The surface considered here sets a mixed chemical problem. Much of it is greasy, with valines, leucines, isoleucines and phenylalanines that favor nonpolar partners. Scattered among them are charged groups such as R106, R124, R131 and D173, and loops whose exposed backbone can form hydrogen bonds. A binder has to cover the greasy parts without leaving polar groups unsatisfied.

The target is HcaR, the Hca operon transcriptional activator from Streptomyces; the chain shown may be one domain of it. Nobody made or tested any of these binders: the structures and the outcomes alike are computed, and every effect on binding is a prediction.

Target sequence: MELLHLRYFVAVAQELNFSTAARRLHMAASPLSRRIKDLEQELGHRLFDRDTHHVKLTRAGSALLPIARGVLEQVDSIGWRLDEAVRPRRATLLLGVPTGIHPDLRERMDALAERAGDRFEIKRWPGGTERLVDAVCDGRLALTLARLPVAGDPALEQLPVMSERLGAVVPGDLFAGRESIALAELSELAYAGSPSAVTNAYFRGLDRQLHELGIRKRVELGGATFEGVAEIVAGGLAFSISMLDERSPIRNHLLGNVALLPFSDFHPRLETGLLWRRDRARGGDLEEVVAIAREVFAEPLAA

The binder is a small helical protein of 79 residues. Helices 1 and 4 supply many of its contacts and helix 2 adds more, while helix 3 has little to do with the target.

Starting binder sequence: GRRLTVDELFYLFQARYEERQRDSEDPDDWDDIFEQVFEEAREEFPDYFAENDDDDDDDDDDFDRSFSILLVQFFQAMI

Predicted structure:
Amino acid sequence: MELLHLRYFVAVAQELNFSTAARRLHMAASPLSRRIKDLEQELGHRLFDRDTHHVKLTRAGSALLPIARGVLEQVDSIGWRLDEAVRPRRATLLLGVPTGIHPDLRERMDALAERAGDRFEIKRWPGGTERLVDAVCDGRLALTLARLPVAGDPALEQLPVMSERLGAVVPGDLFAGRESIALAELSELAYAGSPSAVTNAYFRGLDRQLHELGIRKRVELGGATFEGVAEIVAGGLAFSISMLDERSPIRNHLLGNVALLPFSDFHPRLETGLLWRRDRARGGDLEEVVAIAREVFAEPLAA
Amino acid sequence: GRRLTVDELFYLFQARYEERQRDSEDPDDWDDIFEQVFEEAREEFPDYFAENDDDDDDDDDDFDRSFSILLVQFFQAMI
Repeated sequence: MELLHLRYFVAVAQELNFSTAARRLHMAASPLSRRIKDLEQELGHRLFDRDTHHVKLTRAGSALLPIARGVLEQVDSIGWRLDEAVRPRRATLLLGVPTGIHPDLRERMDALAERAGDRFEIKRWPGGTERLVDAVCDGRLALTLARLPVAGDPALEQLPVMSERLGAVVPGDLFAGRESIALAELSELAYAGSPSAVTNAYFRGLDRQLHELGIRKRVELGGATFEGVAEIVAGGLAFSISMLDERSPIRNHLLGNVALLPFSDFHPRLETGLLWRRDRARGGDLEEVVAIAREVFAEPLAA
Repeated sequence: GRRLTVDELFYLFQARYEERQRDSEDPDDWDDIFEQVFEEAREEFPDYFAENDDDDDDDDDDFDRSFSILLVQFFQAMI
């Protein structure tokens, strides 16, 4: 008895019409009818009652149908079962993590790792955004969190995960008792941002935006000694910009006579995304983990 | 030790911070890692962090303000 004859039988039993079943099988009706007759002779039972206009299962045909389906399902599952048996127990995925991620984002990433945990072990890999994005492009990382903006690359996909408000770090005595600050109130102070040689794309853009909005004084760092910078800051002549939320990691380290205030008329936000290679998510080895990430971050975080 | 420019100090902190993150059991705990790196730098380069040898308590407020602003500058570079 050939497996193909069982496939023919099931097809005819599903359609109860030899011509329709033959078309589905890409063959002529006469050969199909002959193969069914051969199967009936081999089994010693008629499987169909046929008249001019009707095809019906016999008692034997009705008994064979679930048996034939079961056999064919097992045969059809061989490939899948072999693939599962040889698959590594858990694949390790490296996830890039920039400095200073918000604890709510960390908690959401832990949820992603737990939902993926039966199939993947997610290991965290620290670094700056540019180096982490390069590592995803080069295949050294599976995924990365990244502070946006990043350079557009058609090989990458991204998912927004968090937006965080930024506020002014100002001299506390100069702005005592304030709940907010207008950007123009800072025009006589020098902006102390990271040096252009070491900063990232977000803070480079913020520096340009501050200049356009009238903030022209800068703490000059090129070749400056620490004493020179410290004198300017100690004199109450400088400000900076950082994460506003009280649960942000930076907040635990702001010491002494500074205040962190929201702006009343300027609303800078640091955006964070999750990035991966398109070709690995579309029918590739990251397809499942990216699907989980899209569910976990269906509603991006905000602080 | 030789006197560092601010740019050299930024590069030194960034390199040491990233090294400690790679070796850490919790690389997301930047507070503890950064504090370790910073205290090591204060011990190694005391002249840069104690430019005023006056033990006056009023100078502590000026130092704390300067440190907080410098920390934000480093933080912007690291994120």

Each round mutated the best design so far and was compared with it.

Round 1 combined R3T and Q73N. R3, in a loop near the binder's start, formed a salt bridge with the target's E227. Q73, on helix 4, lay against A192 and G193, and its side chain hydrogen-bonded to the backbone of G193. The pair is predicted to be severely damaging, so the starting design stayed the best. The model gave no trustworthy placement, so the new contacts are unknown. One possible reason is that asparagine, shorter than glutamine, reaches the G193 loop less well.

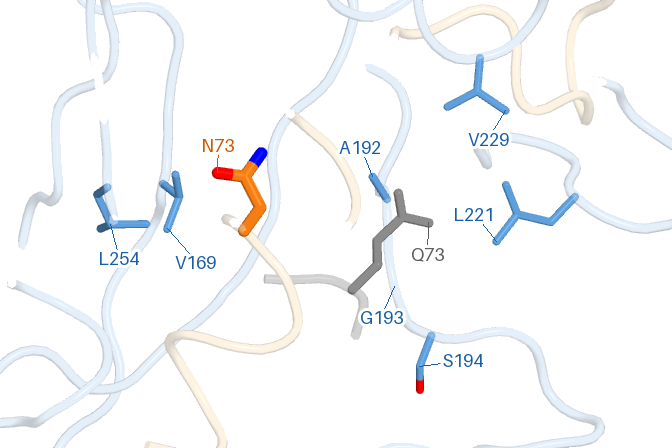
Close-up of Q73N laid onto the earlier design's pose, with the old side chain in gray, the new one in orange and target residues including A192, G193 and S194 in blue. Dashes in these pictures mark polar contacts in a single prediction; the text follows the consensus of the predictions, so the two can differ.

Round 2 paired A50D with Q73M. A50, on helix 3, had no steady contact with the target; Q73 still had its place beside A192 and G193. This variant is expected to be a far weaker binder, and it was set aside. Again no reliable pose emerged, and the earlier contacts don't show which mutation was at fault.

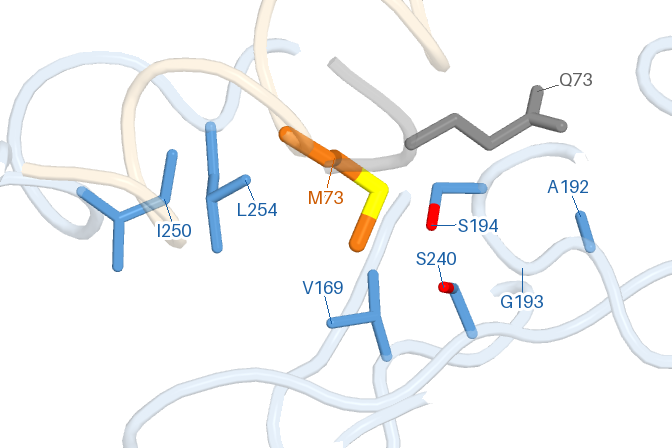
Close-up of Q73M laid onto the earlier design's pose, near target residues A192, G193, S194 and L254.

Round 3 changed two helix 4 residues, L71Y and Q76L. L71 sat against I250 and H253. Q76 was a hub of polar contacts: its side chain hydrogen-bonded to Y191, S240 and the backbone of S194 and I241, and it also touched F203. The modelled interface deteriorates badly, and the best design so far was unchanged. No dependable pose was left to read. Leucine cannot replace glutamine's hydrogen bonds, which probably contributed, though L71Y may have too.

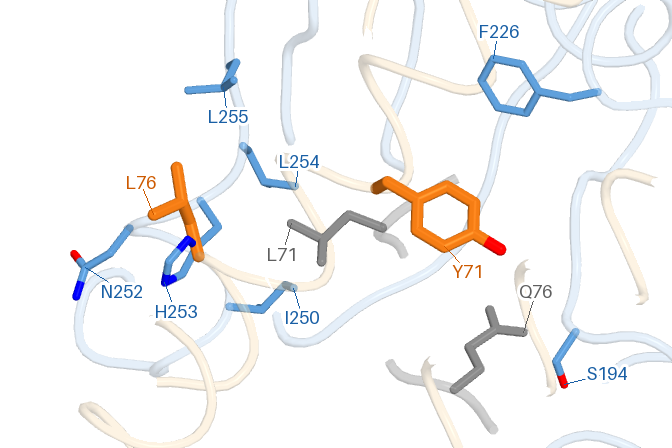
Close-up of Q76L and L71Y laid onto the earlier design's pose, with target residues including S194, I250, H253 and L254.

Round 4 brought Q73M back, this time with R22I. R22, near the end of helix 1, made only slight contact with P126. Together the two are predicted to be advantageous, and both were carried forward. M73 kept its contact with A192 and G193 and added L221, while I22 had no steady partner. Methionine gives up glutamine's hydrogen bond but is long and nonpolar, which may suit L221. Q73M therefore need not be ruinous, which turns suspicion for round 2 toward A50D without proving it.

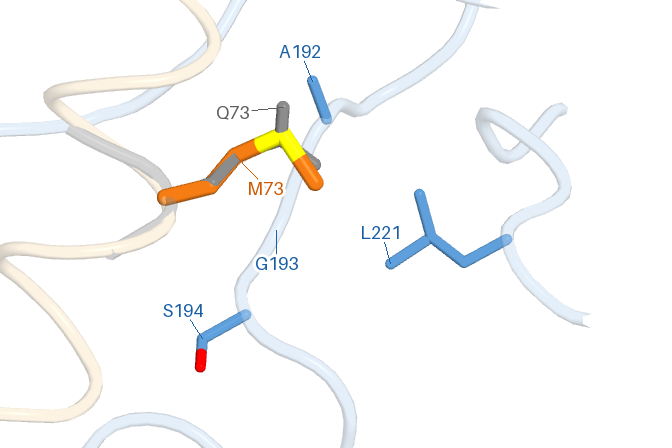
Close-up of Q73M, with the old binder laid onto the new pose, beside target residues A192, G193, S194 and L221.

Round 5 introduced Q21M, F49W and N52V. Q21, on helix 1, rested on P126; F49 and N52, on helix 3, had no steady contact. The triple mutant is expected to be a stronger binder, and all three mutations were kept. M21 stayed on P126, W49 came lightly against A230, and V52 still met nothing. Elsewhere, Q14 gained a side-chain hydrogen bond to the backbone of V198, and Y17 gained one to T99. A nonpolar methionine may suit proline better than glutamine does, but the credit is shared.

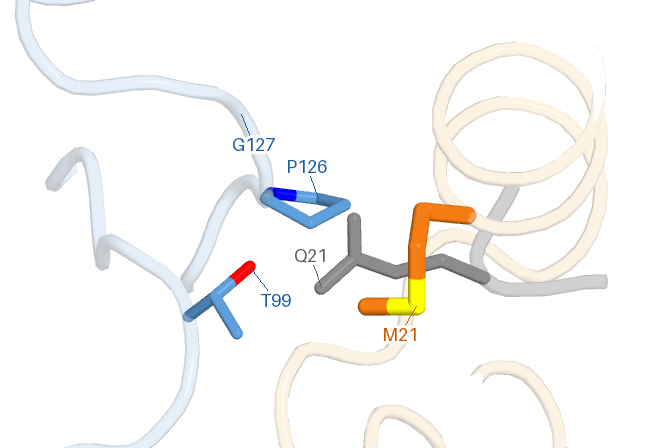
Close-up of Q21M near target residues T99, P126 and G127.

Round 6 tried D64H and I69Y on helix 4. D64 touched L255; I69 was surrounded by V169, V233, F239 and S240. This pair is predicted to be harmful, so neither was kept. H64 still met L255, and Y69 even gained hydrogen bonds to the backbone of V169 and A238. Those gains didn't pay off, perhaps because tyrosine brings bulk and a polar hydroxyl into a mostly greasy setting.

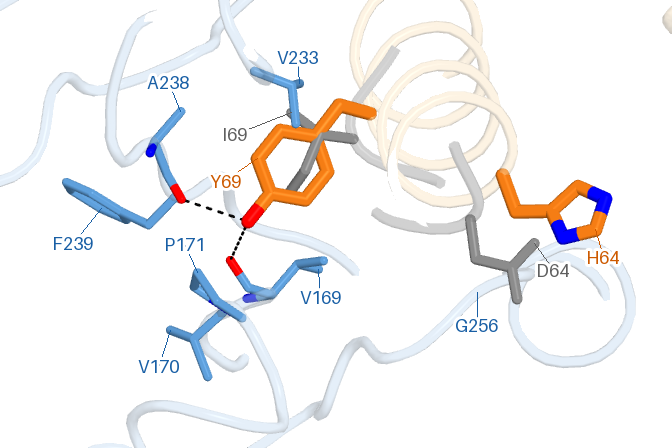
Close-up of I69Y and D64H near target residues V169, V233, A238, F239 and G256.

Round 7 combined R16Q, E19H and D61R. R16 and E19, on helix 1, had no steady contact. D61, at the start of helix 4, lay against N257 and hydrogen-bonded to it through its own backbone. The modelled interface deteriorates sharply, and the best design so far stood. R61 kept the backbone hydrogen bond but lost the side-chain packing, and Q14 lost its bond to V198. These changes seem too small to explain the size of the drop.

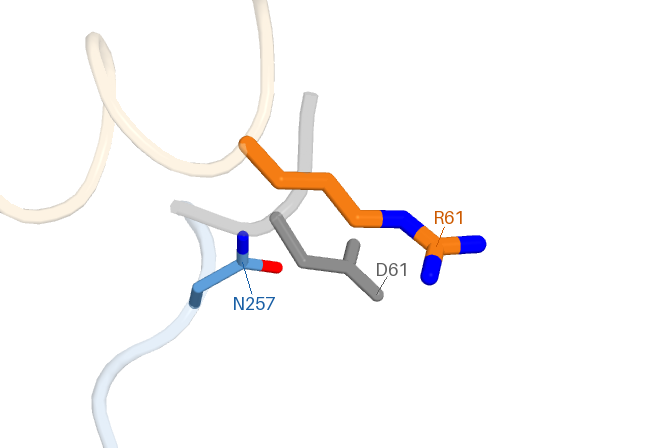
Close-up of D61R beside target residue N257.

Round 8 made E19W, E40Y and D62S. E19 and E40, on helices 1 and 2, had no steady contact, and D62, on helix 4, only grazed A234. The combination is expected to bind far more weakly and was dropped. It had no dependable pose, and the old contacts don't explain the loss.

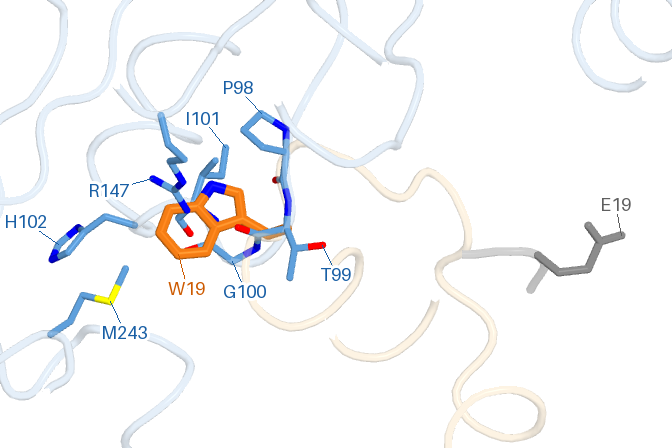
Close-up of E19W laid onto the earlier design's pose, with target residues including T99, G100, R147 and M243.

Round 9 joined E35Q to Q76F. E35, on helix 2, lightly touched H253, and Q76 held its network around Y191, S194, S240 and I241. The pair is predicted to be highly damaging, so Q76 stayed. Q35 touched H253 much as before, while F76 packed against G193, S194, F203 and I241 with no hydrogen bonds. As with leucine in round 3, a nonpolar side chain probably leaves the polar groups here without partners.

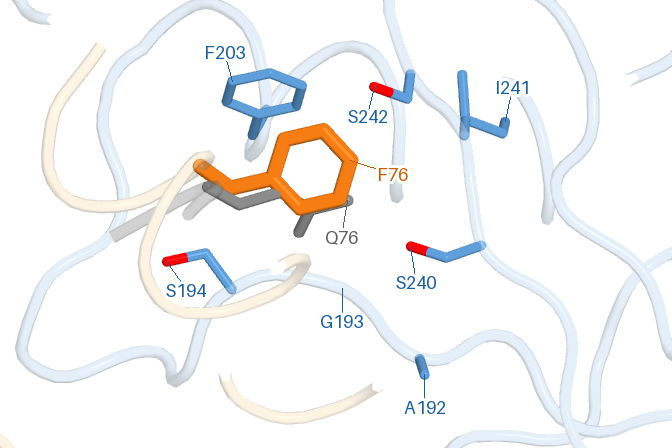
Close-up of Q76F near target residues G193, S194, F203, S240 and I241.

Round 10 tested Y17F, E18L and D47G. Y17, on helix 1, touched T99 and hydrogen-bonded to it; its neighbor E18 sat loosely near R131; D47, on helix 3, had no steady contact. The triple mutant is expected to be a much weaker binder and went no further. The model offered no reliable pose. Losing E18's negative charge near the positive R131 is one plausible cause, but the mutations weren't separated.

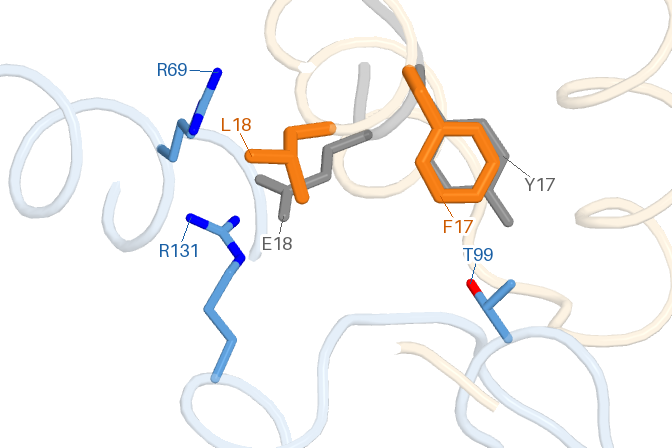
Close-up of E18L and Y17F laid onto the earlier design's pose, near target residues R69, T99 and R131.

Round 11 made F10Y and Y48N. F10, on helix 1, lay on P195 and V198; Y48, on helix 3, brushed A230. Together they are predicted to be harmful, and F10 and Y48 were retained. Y10 kept the same neighbors, N48 shifted to light contact with T225 and F226, and Q14 again lost its bond to V198. The added hydroxyl may be poorly matched to the nonpolar P195 and V198.

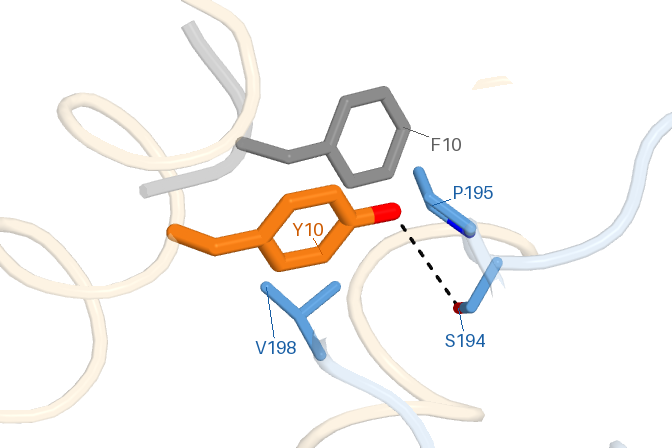
Close-up of F10Y beside target residues S194, P195 and V198.

Round 12 combined R2A, in a loop without steady contacts, with F75M on helix 4. F75 spread across T99, G100, M243 and I250. The modelled interface deteriorates, so the best design so far held its place. M75 kept only I250. Methionine lacks the broad aromatic face of phenylalanine, which probably accounts for much of the lost contact.

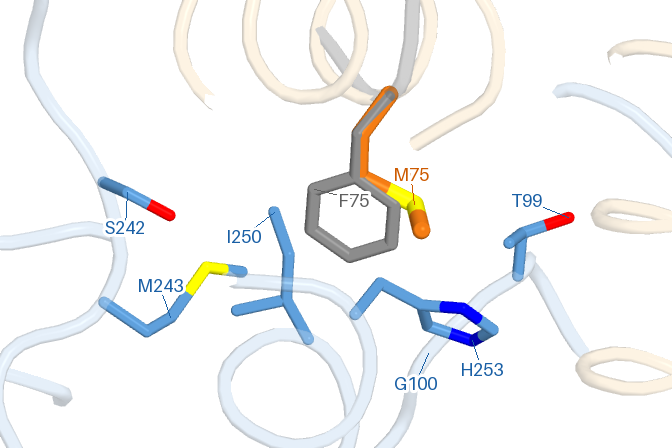
Close-up of F75M near target residues T99, G100, M243 and I250.

Round 13 paired two helix 1 mutations, D7E and E19Q. D7 lightly touched P195 and L221; E19 met nothing on the target. The pair is predicted to be tolerated, with essentially no change, and was not adopted. E7 moved onto G222, and Q19 still had no target contact. Keeping the negative charge at position 7 may be why so little changed.

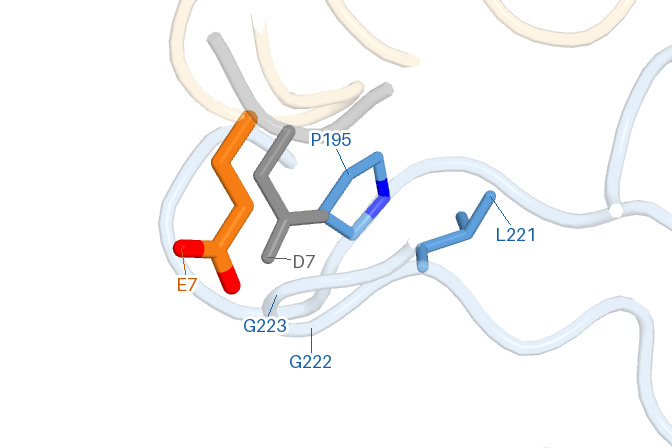
Close-up of D7E near target residues P195, L221, G222 and G223.

Round 14 joined Y17S to D64Q. Y17 had its contact and hydrogen bond with T99; D64 touched L255. The pair is predicted to be helpful, and both mutations were carried forward. S17 lost T99 altogether, while Q64 covered L255 and G256. I22, kept from round 4, now met P126, although R3 lost its salt bridge with E227. Glutamine's extra length over aspartate may help it along the loop, but its effect wasn't isolated.

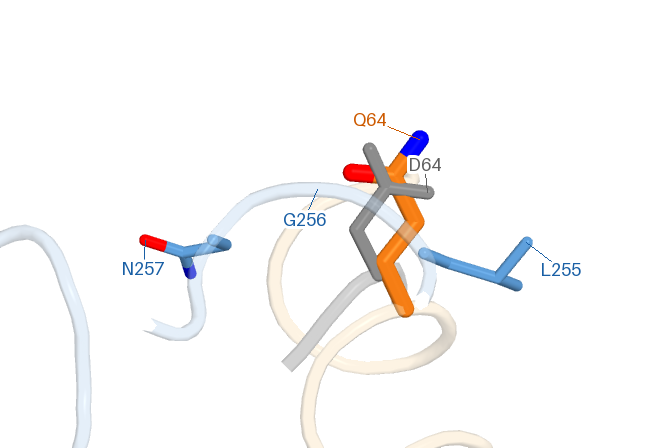
Close-up of D64Q near target residues L255, G256 and N257.

Round 15 returned to D7E, now with I79F. D7 lightly touched P195, A197 and V198. I79, at the binder's end, sat among T99, F203 and M243, with its backbone hydrogen-bonded to N200. This variant is expected to be a far weaker binder, and neither mutation was kept. No trustworthy pose resulted. D7E had been harmless in round 13, so the bulkier phenylalanine at 79 is the likelier problem, though the background had changed since.

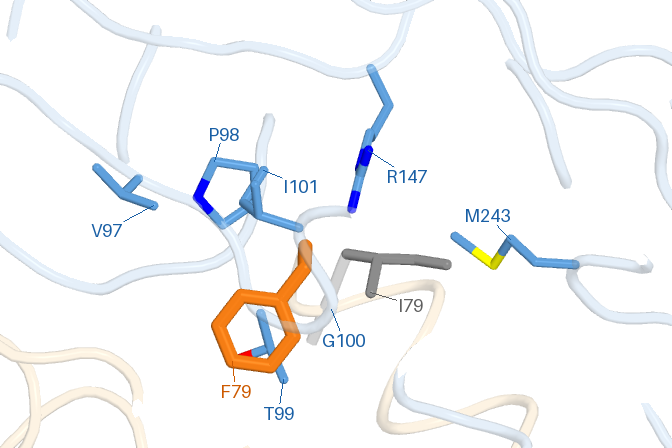
Close-up of I79F laid onto the earlier design's pose, near target residues T99, G100, R147 and M243.

The best design overall is the one from round 14, carrying Y17S, Q21M, R22I, F49W, N52V, D64Q and Q73M. It is predicted to be a far stronger binder than the starting design.

Final binder sequence: GRRLTVDELFYLFQARSEERMIDSEDPDDWDDIFEQVFEEAREEFPDYWAEVDDDDDDDDDDFQRSFSILLVMFFQAMI

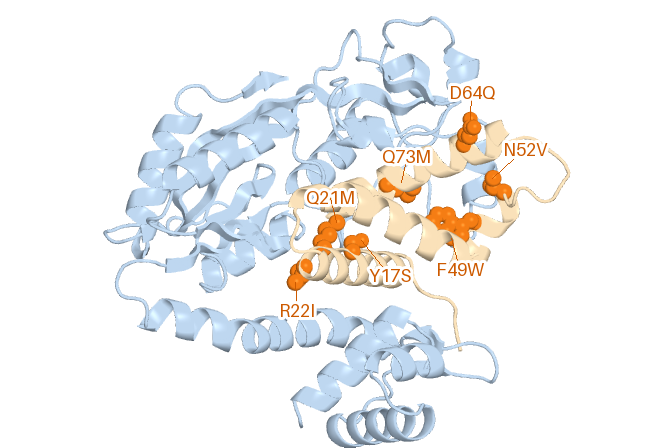
The whole final complex, with the target in pale blue, the binder in pale orange and the side chains that differ from the start as orange spheres.

What does this target want from a binder? The predictions favor a helix 4 that combines greasy side chains with one well-placed polar one. Position 76 is the clearest case: glutamine hydrogen-bonds around Y191, S194 and I241, and both nonpolar replacements came in variants that fared far worse. Position 75 favors phenylalanine over methionine, to cover T99, G100, M243 and I250. Isoleucine looks the safer choice at 69 and 79, where the larger aromatics tried appeared in losing pairs. At 73, a long side chain seems to suit A192, G193 and L221; methionine was in one winning pair and one losing pair, and the shorter asparagine only in a losing one.

On helix 1, the predictions favor phenylalanine at 10 against P195 and V198, nonpolar residues at 21 and 22 near P126, and a negative charge at 18 facing R131. Position 17 can apparently give up its contact with T99. On helix 4, glutamine at 64 is a reasonable choice beside L255 and G256. Q14 was never mutated, but its bond to V198 disappeared in several weaker variants, so it is worth protecting.

Avoid removing the hydrogen bonds at 76, trimming the aromatic surface at 75, or adding bulk or polarity where the fit is already greasy and close. Be careful, too, with residues that touch nothing: some losses here had no explanation in the contacts, and most mutations were tried only in combination.